# Mutating a minibinder against SecB

The target is the protein-export protein SecB from Gammaproteobacteria.

Target sequence: MSEQENTTEAEQTEAAQSQTQAQQPQIQIQRVYLKDMSFESPNSPQSFSLTGKPEIGVELNSKGRQVADTAYEVVLNITVTSKSDDKVIYLAEIQQAGLFHIANVPEQAMGQVLGAFCPNILFPYAREAVDSLVSRGGFPAIMLSPVNFDALYAQNVAQQAAAQAAENGAAEPETKA

Starting binder sequence: QSVYVRKDPNYSYTYSEDTLEVVVGGKTYEIDIEISMEHRNDKEKGKKYEFELNIKIIIRQLN

Co-folded model of the target and the binder:
């Protein structure tokens, strides 16, 4: 009895999977390319003698946009600034892009695809490029930690849900560490 | 830490910021983090889906 029900459910699952496979979500990277790469060390060689406490600024921007029916460009921009005693040690910028084919993805999932999945794919390329630029400038590599884009996106969705609940009259402030 | 959210049918924006202090190897660092996320999905004639994530991190050694 349970084997027959399992077989029947497996057949229904297979049929549903076959229908879904004909319309399955497709996410494929088509091209990986740099749109910009720049490095400046305006105060070298004096920068190599500075002994002040360093300040490292890292800016990461991930922008995804639809460029055609099933084509999306995601650009991961990483800018690193290093400063000491109000003097610029170096500036590095990488714009790492990917062209993705995205089809049959539900609208509610598109934010996670463009906001987490695609940037996760591009980040190792951008990190390597940043580290290469900084090292070629004569400075220690930054060794950017892996960014957990899935966690960042999930946190953003949770913040939106809490704000919506507060707008609907469930007004409790969020407290998160 | 502060959080700001704006949303309408075809647009959403979130923003958060935080400041952390960590000690590594006897040195103290201050880490400022800002995160914003913006969605635009206007399917009316010619509009296209756009998404943007911004993360800004400043790391300063204090001692």
């Amino acid at each position: 009895m349970s084997e027959q029900e399992n077989t029947t459910e497996a057949e229904q699952t297979e049929a549903a999977q076959s229908q879904t496979q004909a319309q399955q979500p497709q996410i494929q990277i088509q091209r990986v390319y740099l749109k910009d790469m720049s490095f400046e060390s305006p105060n070298s060689p004096q920068s190599f003698s500075l002994t002040g406490k360093p300040e490292i600024g890292v800016e990461l921007n991930s922008k995804g946009r639809q460029v055609a029916d099933t084509a999306y460009e995601v650009v991961l921009n990483i800018t690193v600034t290093s400063k000491s005693d109000d003097k610029v040690i170096y500036l590095a910028e990488i714009q790492q892009a990917g062209l993705f084919h995205i089809a049959n993805v539900p609208e509610q999932a598109m934010g996670q695809v463009l906001g987490a999945f695609c940037p996760n794919i591009l980040f190792p390329y951008a990190r390597e490029a940043v580290d290469s630029l900084v090292s070629r400038g004569g400075f220690p590599a930054i060794m950017l930690s892996p960014v957990n884009f899935d966690a960042l996106y999930a946190q953003n969705v949770a913040q939106q849900a809490a704000a919506q609940a507060a707008e609907n009259g469930a007004a409790e402030p969020e407290t998160k560490a | 830490q502060s959080v700001y959210v704006r949303k309408d049918p075809n647009y959403s924006y979130t923003y958060s910021e935080d400041t952390l202090e960590v000690v590594v190897g006897g040195k103290t660092y201050e880490i400022d983090i800002e995160i914003s996320m913006e969605h635009r999905n206007d399917k009316e004639k010619g509009k296209k889906y756009e998404f943007e994530l911004n993360i800004k991190i400043i790391i300063r050694q204090l001692n």

All structures, and every verdict on how a mutation affects binding, were computed rather than measured.

## Variant 1: V5I and R60V

Combining V5I in the binder's first strand with R60V in its fourth lowered predicted affinity. Val5 had rested against SecB's helical Gln160 and Ala163, and Arg60 against SecB's Glu55. The variant could not be placed reliably on the target. Losing a positive charge beside a glutamate may have hurt, but the two mutations' effects cannot be separated.

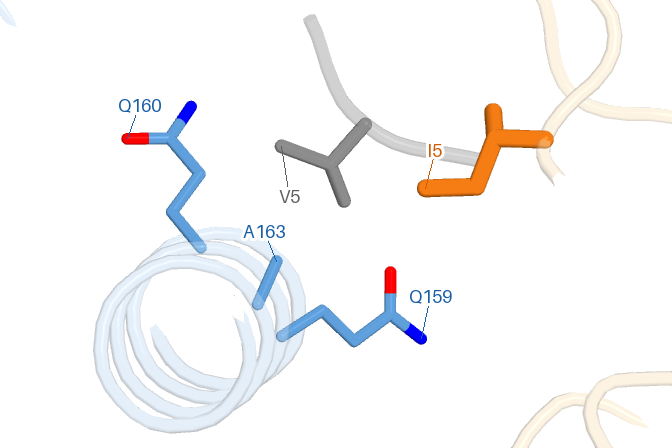
V5I laid onto the earlier pose, with the old side chain gray, the new one orange, and SecB's Gln159, Gln160 and Ala163 blue. The close-ups each come from a single predicted structure, whose polar contacts are dashed; the text follows the consensus of the predictions, so the two can differ.

## Variant 2: M37Y

M37Y, in the third strand, was predicted to be neutral. Like methionine, tyrosine lay against SecB's Tyr153 and Asn156, so the ring apparently fitted without finding new partners. A salt bridge between binder Lys43 and SecB's Glu107 disappeared. The starting sequence remained the best design so far.

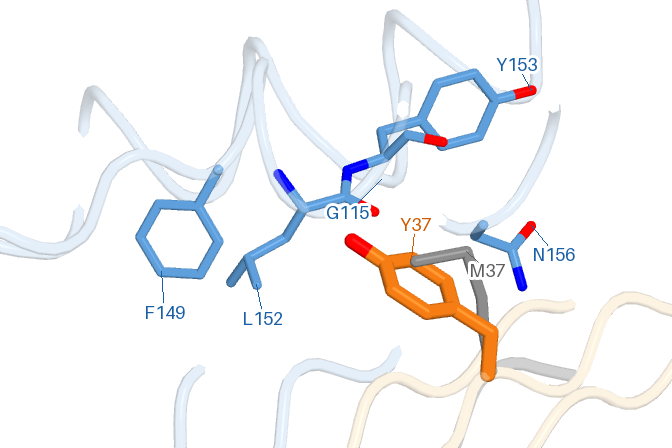
M37Y with SecB's Gly115, Phe149, Leu152, Tyr153 and Asn156.

## Variant 3: I57L

The fourth-strand mutation I57L left the ranking about the same and was not kept. Both residues formed a backbone hydrogen bond with SecB's Val58, part of the pairing between this strand and a target strand. Such bonds do not involve the side chain, which may explain the tolerance. Binder Lys43 again lost its salt bridge.

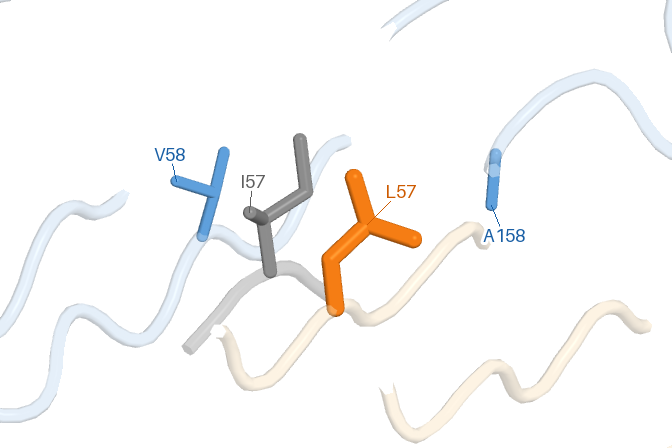
I57L with SecB's Val58 and Ala158.

## Variant 4: E52D

With E52D, also in the fourth strand, predicted affinity was essentially unchanged, and glutamate stayed. The shorter aspartate still hydrogen-bonded to SecB's Asn61 and touched its Lys63, but no longer packed against Asn61. Binder Leu53 and Asn54 gained hydrogen bonds to SecB's Asn61 and Glu59, respectively, while binder Lys43 lost its salt bridge. These gains and losses may have cancelled out.

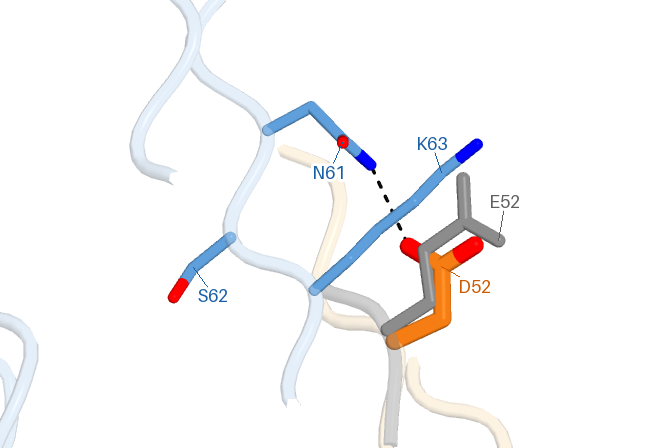
E52D beside SecB's Asn61, Ser62 and Lys63.

## Variant 5: K48D and R60Y

K48D, in the loop before the fourth strand, together with R60Y ranked worse than the starting design. Lys48 had leaned on SecB's Gln66 and Arg60 on its Glu55, and no dependable pose emerged for their replacements. This pair and the first both removed Arg60, which casts suspicion on that loss, although the charge reversal at position 48 could also have contributed.

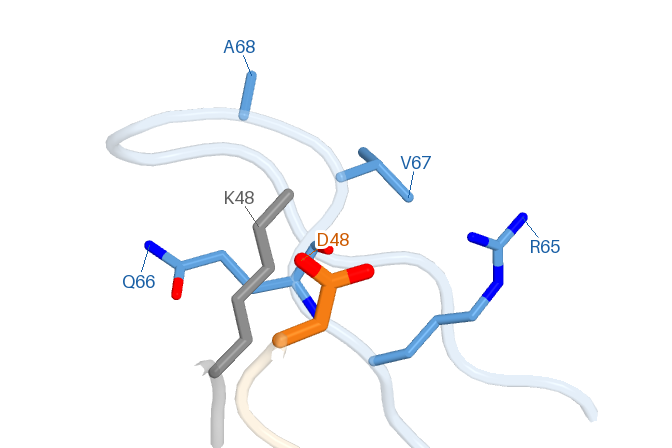
K48D with SecB's Arg65, Gln66, Val67 and Ala68.

## Variant 6: Y49R and F51Y

The variant carrying Y49R in the loop and F51Y in the fourth strand ranked about level with the start and was set aside. Arg49 preserved the backbone bond to SecB's Gln66 and the packing against its Met110 and Leu114, but dropped a hydrogen bond to its Gly111. It formed a salt bridge with SecB's Glu107 as binder Lys43 lost one, perhaps an even trade. Tyr51 reproduced phenylalanine's contacts, and binder Lys7 gained a salt bridge to SecB's Glu167.

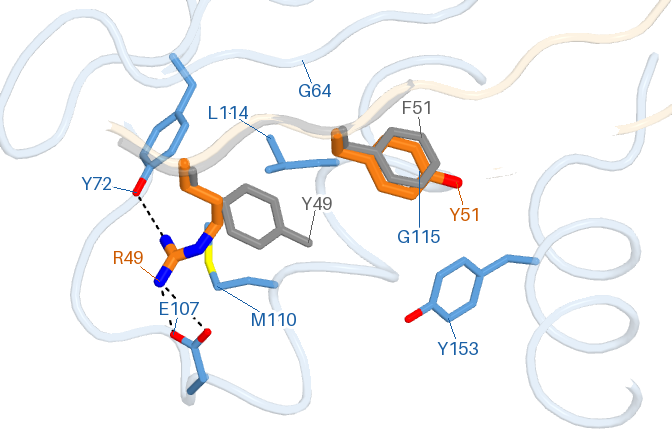
Y49R and F51Y among SecB's Gly64, Glu107, Met110, Leu114, Gly115 and Tyr153.

## Variant 7: I35Y

I35Y, in the third strand, made no clear difference to predicted affinity and was not adopted. Isoleucine had only grazed SecB's Leu152, whereas tyrosine hydrogen-bonded to that residue's backbone and packed against both it and neighbouring Asn156. Extra contacts need not bring a net gain, perhaps because burying a hydroxyl also costs its bonds to water.

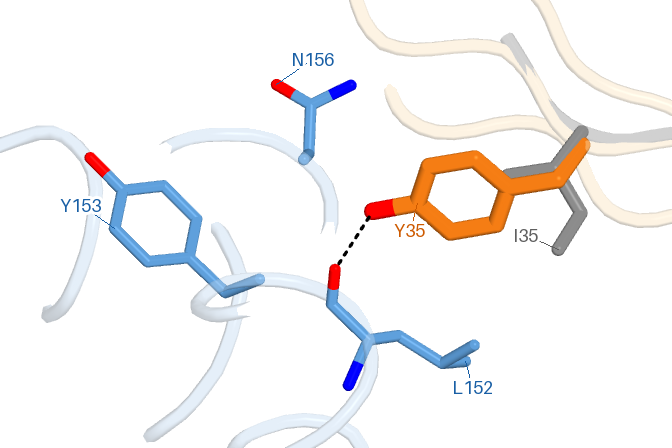
I35Y near SecB's Leu152, Tyr153 and Asn156.

## Variant 8: R60P

By the model, R60P made the design less likely to bind. Arginine had lain against SecB's Glu55, while the proline variant had no trustworthy pose. Proline lacks a backbone amide hydrogen and can distort a strand. However, the variants with valine and tyrosine here also ranked lower, so losing arginine is a plausible common cause, though each of those carried a second mutation.

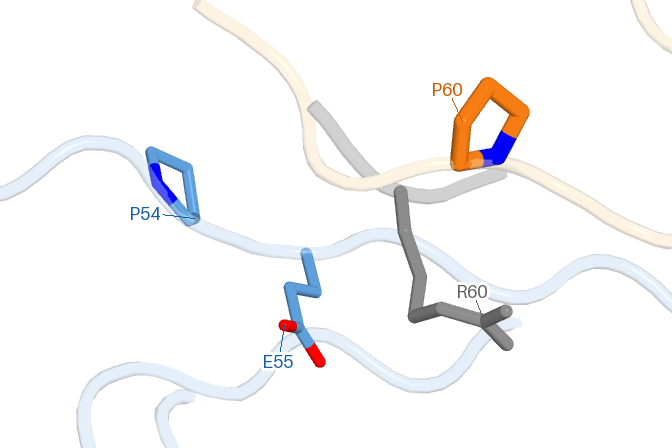
R60P beside SecB's Pro54 and Glu55.

## Variant 9: K48N and Y49H

The loop mutations K48N and Y49H raised predicted affinity, giving a new best design so far. Asn48 only brushed SecB's Gln66 and Tyr72. His49 gave up tyrosine's contacts with SecB's Gln66, Gly111 and Leu114, stayed against Met110, and gained packing and a hydrogen bond with Glu107. Binder Met37 also reached SecB's Leu152. A compact hydrogen-bond donor may suit the acidic Glu107, but neither mutation was tested alone.

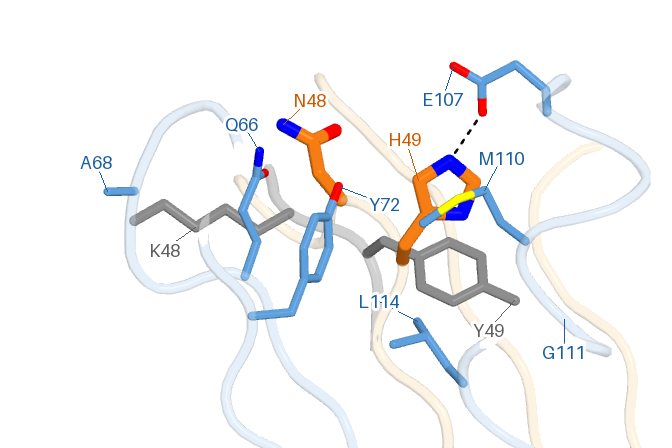
Y49H and K48N with SecB's Gln66, Tyr72, Glu107, Met110, Gly111 and Leu114.

## Variant 10: D8T

Adding D8T in the first strand was predicted to be beneficial, and it was carried forward. Neither residue had a persistent contact with SecB, so the interface does not explain the result. Threonine generally favors strands more than aspartate does and may have steadied the binder's own fold.

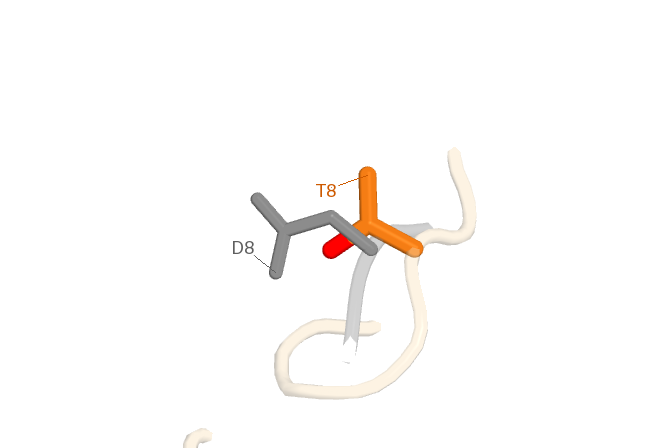
D8T, with no SecB residue close enough to be drawn.

## Variant 11: F51H

F51H ranked lower than the best design so far. Histidine retained the backbone bond to SecB's Gly64 and the packing against its helical Gly111, Leu114 and Gly115, but lost contact with its Tyr153. Binder Met37 and Glu52 also lost some packing, while Glu50 gained some. Since tyrosine had been tolerated here in a double mutant, this largely nonpolar site seems to prefer a bigger, more hydrophobic ring than histidine's.

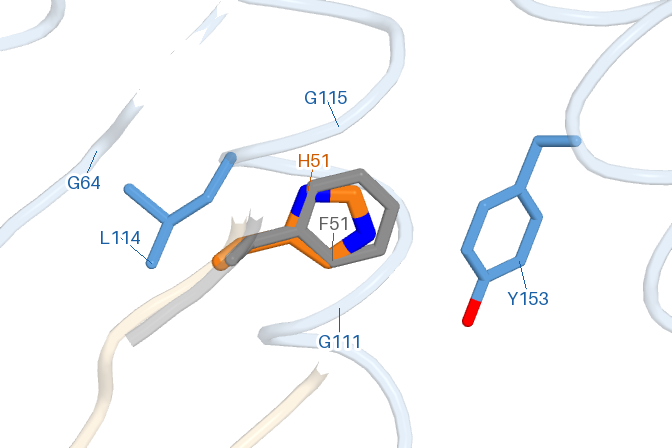
F51H among SecB's Gly64, Gly111, Leu114, Gly115 and Tyr153.

## Variant 12: S16I and I57V

With S16I in the second strand and I57V in the fourth, the design ranked higher, and both were kept. Ser16 had scarcely reached SecB's Gln159, whereas Ile16 settled against its Gln155. Val57 maintained the backbone bond to SecB's Val58.

Elsewhere, binder Thr14 switched its hydrogen bond from SecB's Asn156 to Gln160, binder Ile55 replaced Met37 against SecB's Leu152, and binder Gln61 left SecB's Lys53. A better fit along the target helix is possible, but the credit belongs to the pair.

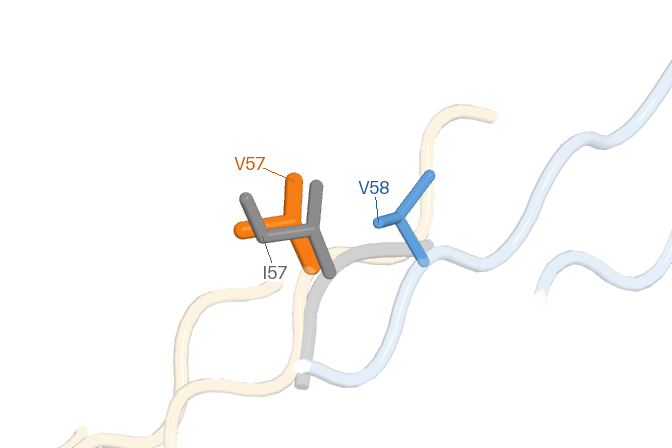
I57V beside SecB's Val58.

## Variant 13: T14N and I59M

T14N in the second strand, paired with I59M in the fourth, was predicted to be deleterious. Thr14 had hydrogen-bonded to SecB's Gln160, and Asn14 extended this bonding to the target's Asn156 and Gln159. Met59 kept the backbone bond to SecB's Ile56. However, binder positions 3 and 14 stopped packing against Gln159, and Ile55 parted from SecB's Leu152. The new bonds may not have repaid the lost packing, or the removal of two β-branched, strand-favoring residues.

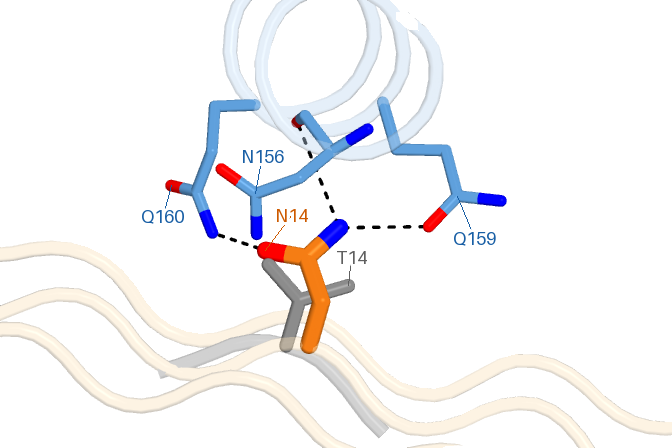
T14N with SecB's Asn156, Gln159 and Gln160.

## Variant 14: K7L and N54D

Predicted affinity was far lower with K7L in the first strand and N54D in the fourth. Lys7 had made only glancing contact with SecB's Gln160, while Asn54 had packed against and hydrogen-bonded to its Glu59. The variant yielded no reliable pose. Repulsion between Asp54 and that glutamate is a reasonable explanation, though an effect of K7L cannot be excluded.

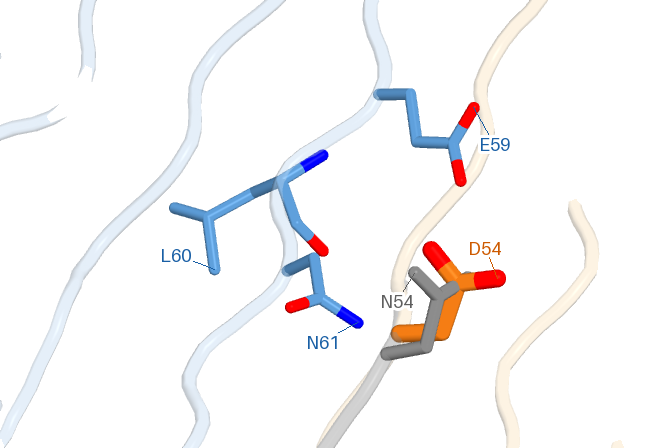
N54D with SecB's Glu59, Leu60 and Asn61.

## Variant 15: N48V

N48V ranked alongside the best design so far and was not retained. Valine sat against SecB's Gln66, which the loop's asparagine had merely skimmed. Meanwhile, a salt bridge that binder Arg60 had by now formed with SecB's Glu55 was lost, with no evident net cost.

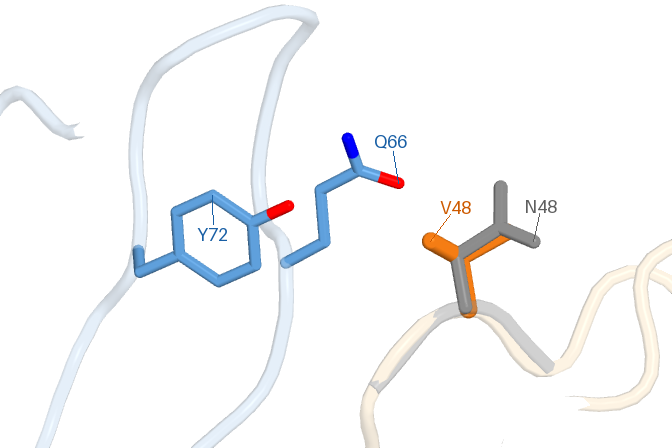
N48V near SecB's Gln66 and Tyr72.

## Variant 16: N48S

At the same position, N48S was predicted to be neutral, so asparagine stayed. Both side chains made only marginal contact with SecB's Gln66. With asparagine, valine and serine ranking alike, this loop position appears to accept various small, uncharged residues.

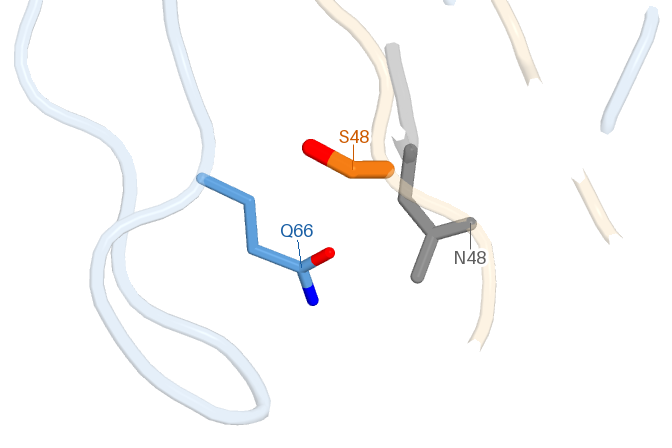
N48S near SecB's Gln66.

## Variant 17: K47I

The neighbouring loop mutation K47I ranked better and joined the best design so far. Neither lysine nor isoleucine touched SecB consistently, so any effect was probably indirect. Binder Asn48 and Glu50 gained packing against SecB's Gln66 and Arg65, respectively, suggesting a better-seated loop. The gain came despite losing the salt bridge between binder Arg60 and SecB's Glu55.

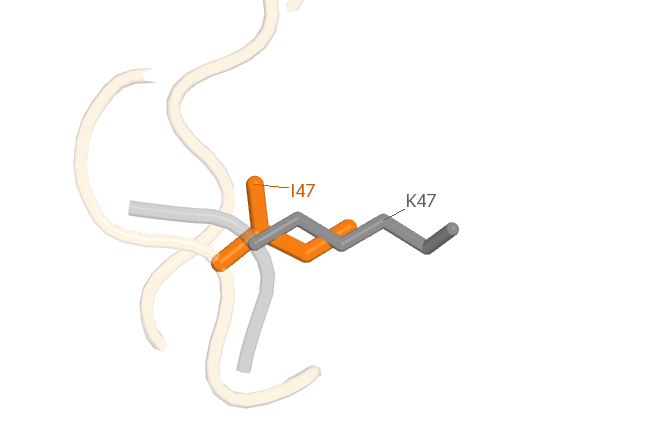
K47I, with no SecB residue near enough to be shown.

## Variant 18: V5E and L53A

Together, V5E in the first strand and L53A in the fourth made binding far less likely, by the model. Val5 had nestled against SecB's Gln159, Gln160 and Ala163, but Glu5 hardly touched the target, and only at Gln155. Ala53 kept the backbone bond to SecB's Ser62 but lost leucine's contact with its Phe149. The pose shifted, and binder Val3 and Thr14 lost helix contacts too. Both mutations removed hydrophobic packing, and either could have been responsible.

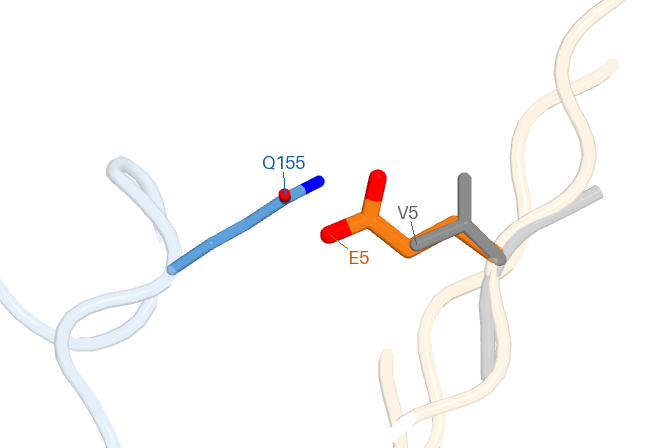
V5E near SecB's Gln155, with the old binder laid onto the new pose.

## The best design overall

Variant 17, carrying D8T, S16I, K47I, K48N, Y49H and I57V, was the best overall. It ranked far higher than the start, and its interface was predicted with confidence.

Final binder sequence: QSVYVRKTPNYSYTYIEDTLEVVVGGKTYEIDIEISMEHRNDKEKGINHEFELNIKVIIRQLN

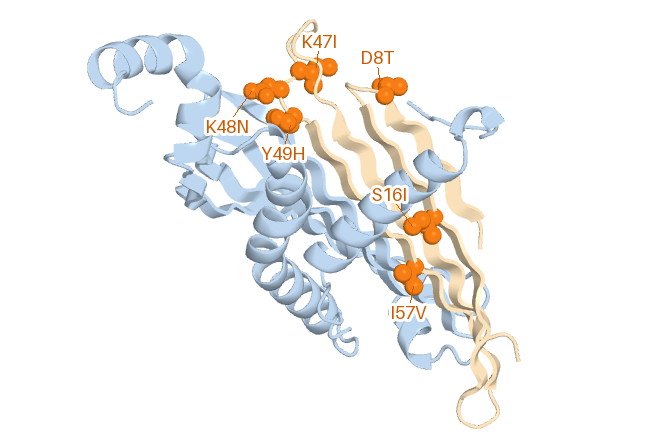
The final complex, with SecB pale blue, the binder pale orange, and side chains that differ from the start as orange spheres.

## What SecB wants from a binder

The predictions favor a strand that pairs with SecB's own, with binder positions 51, 53, 55, 57, 59 and 61 bonding to the target backbone from Gly64 to Pro54. Along it, they favor a large aromatic residue at 51 against SecB's Leu114 and Tyr153, and hydrophobic side chains at 53 and 55 against its Phe149 and Leu152. Position 57 accepts several aliphatic residues. An uncharged hydrogen-bond donor at 54 appears to suit SecB's Glu59, and arginine at 60 seems worth keeping beside its Glu55, even without a salt bridge.

Against the target helices, the preferred designs place valines at binder positions 3 and 5 and threonine at 14 near SecB's Gln159 and Gln160, methionine at 37 against its Tyr153, and histidine at 49 beside its Glu107. Threonine at 8 and isoleucine at 47 are favored without steady target contact.

The predictions argue against proline at 60 and histidine at 51. On the weaker evidence of paired mutations, they also discourage acidic residues at 5 and 54, a shortened side chain at 53, and trading packing for extra hydrogen bonds around 14.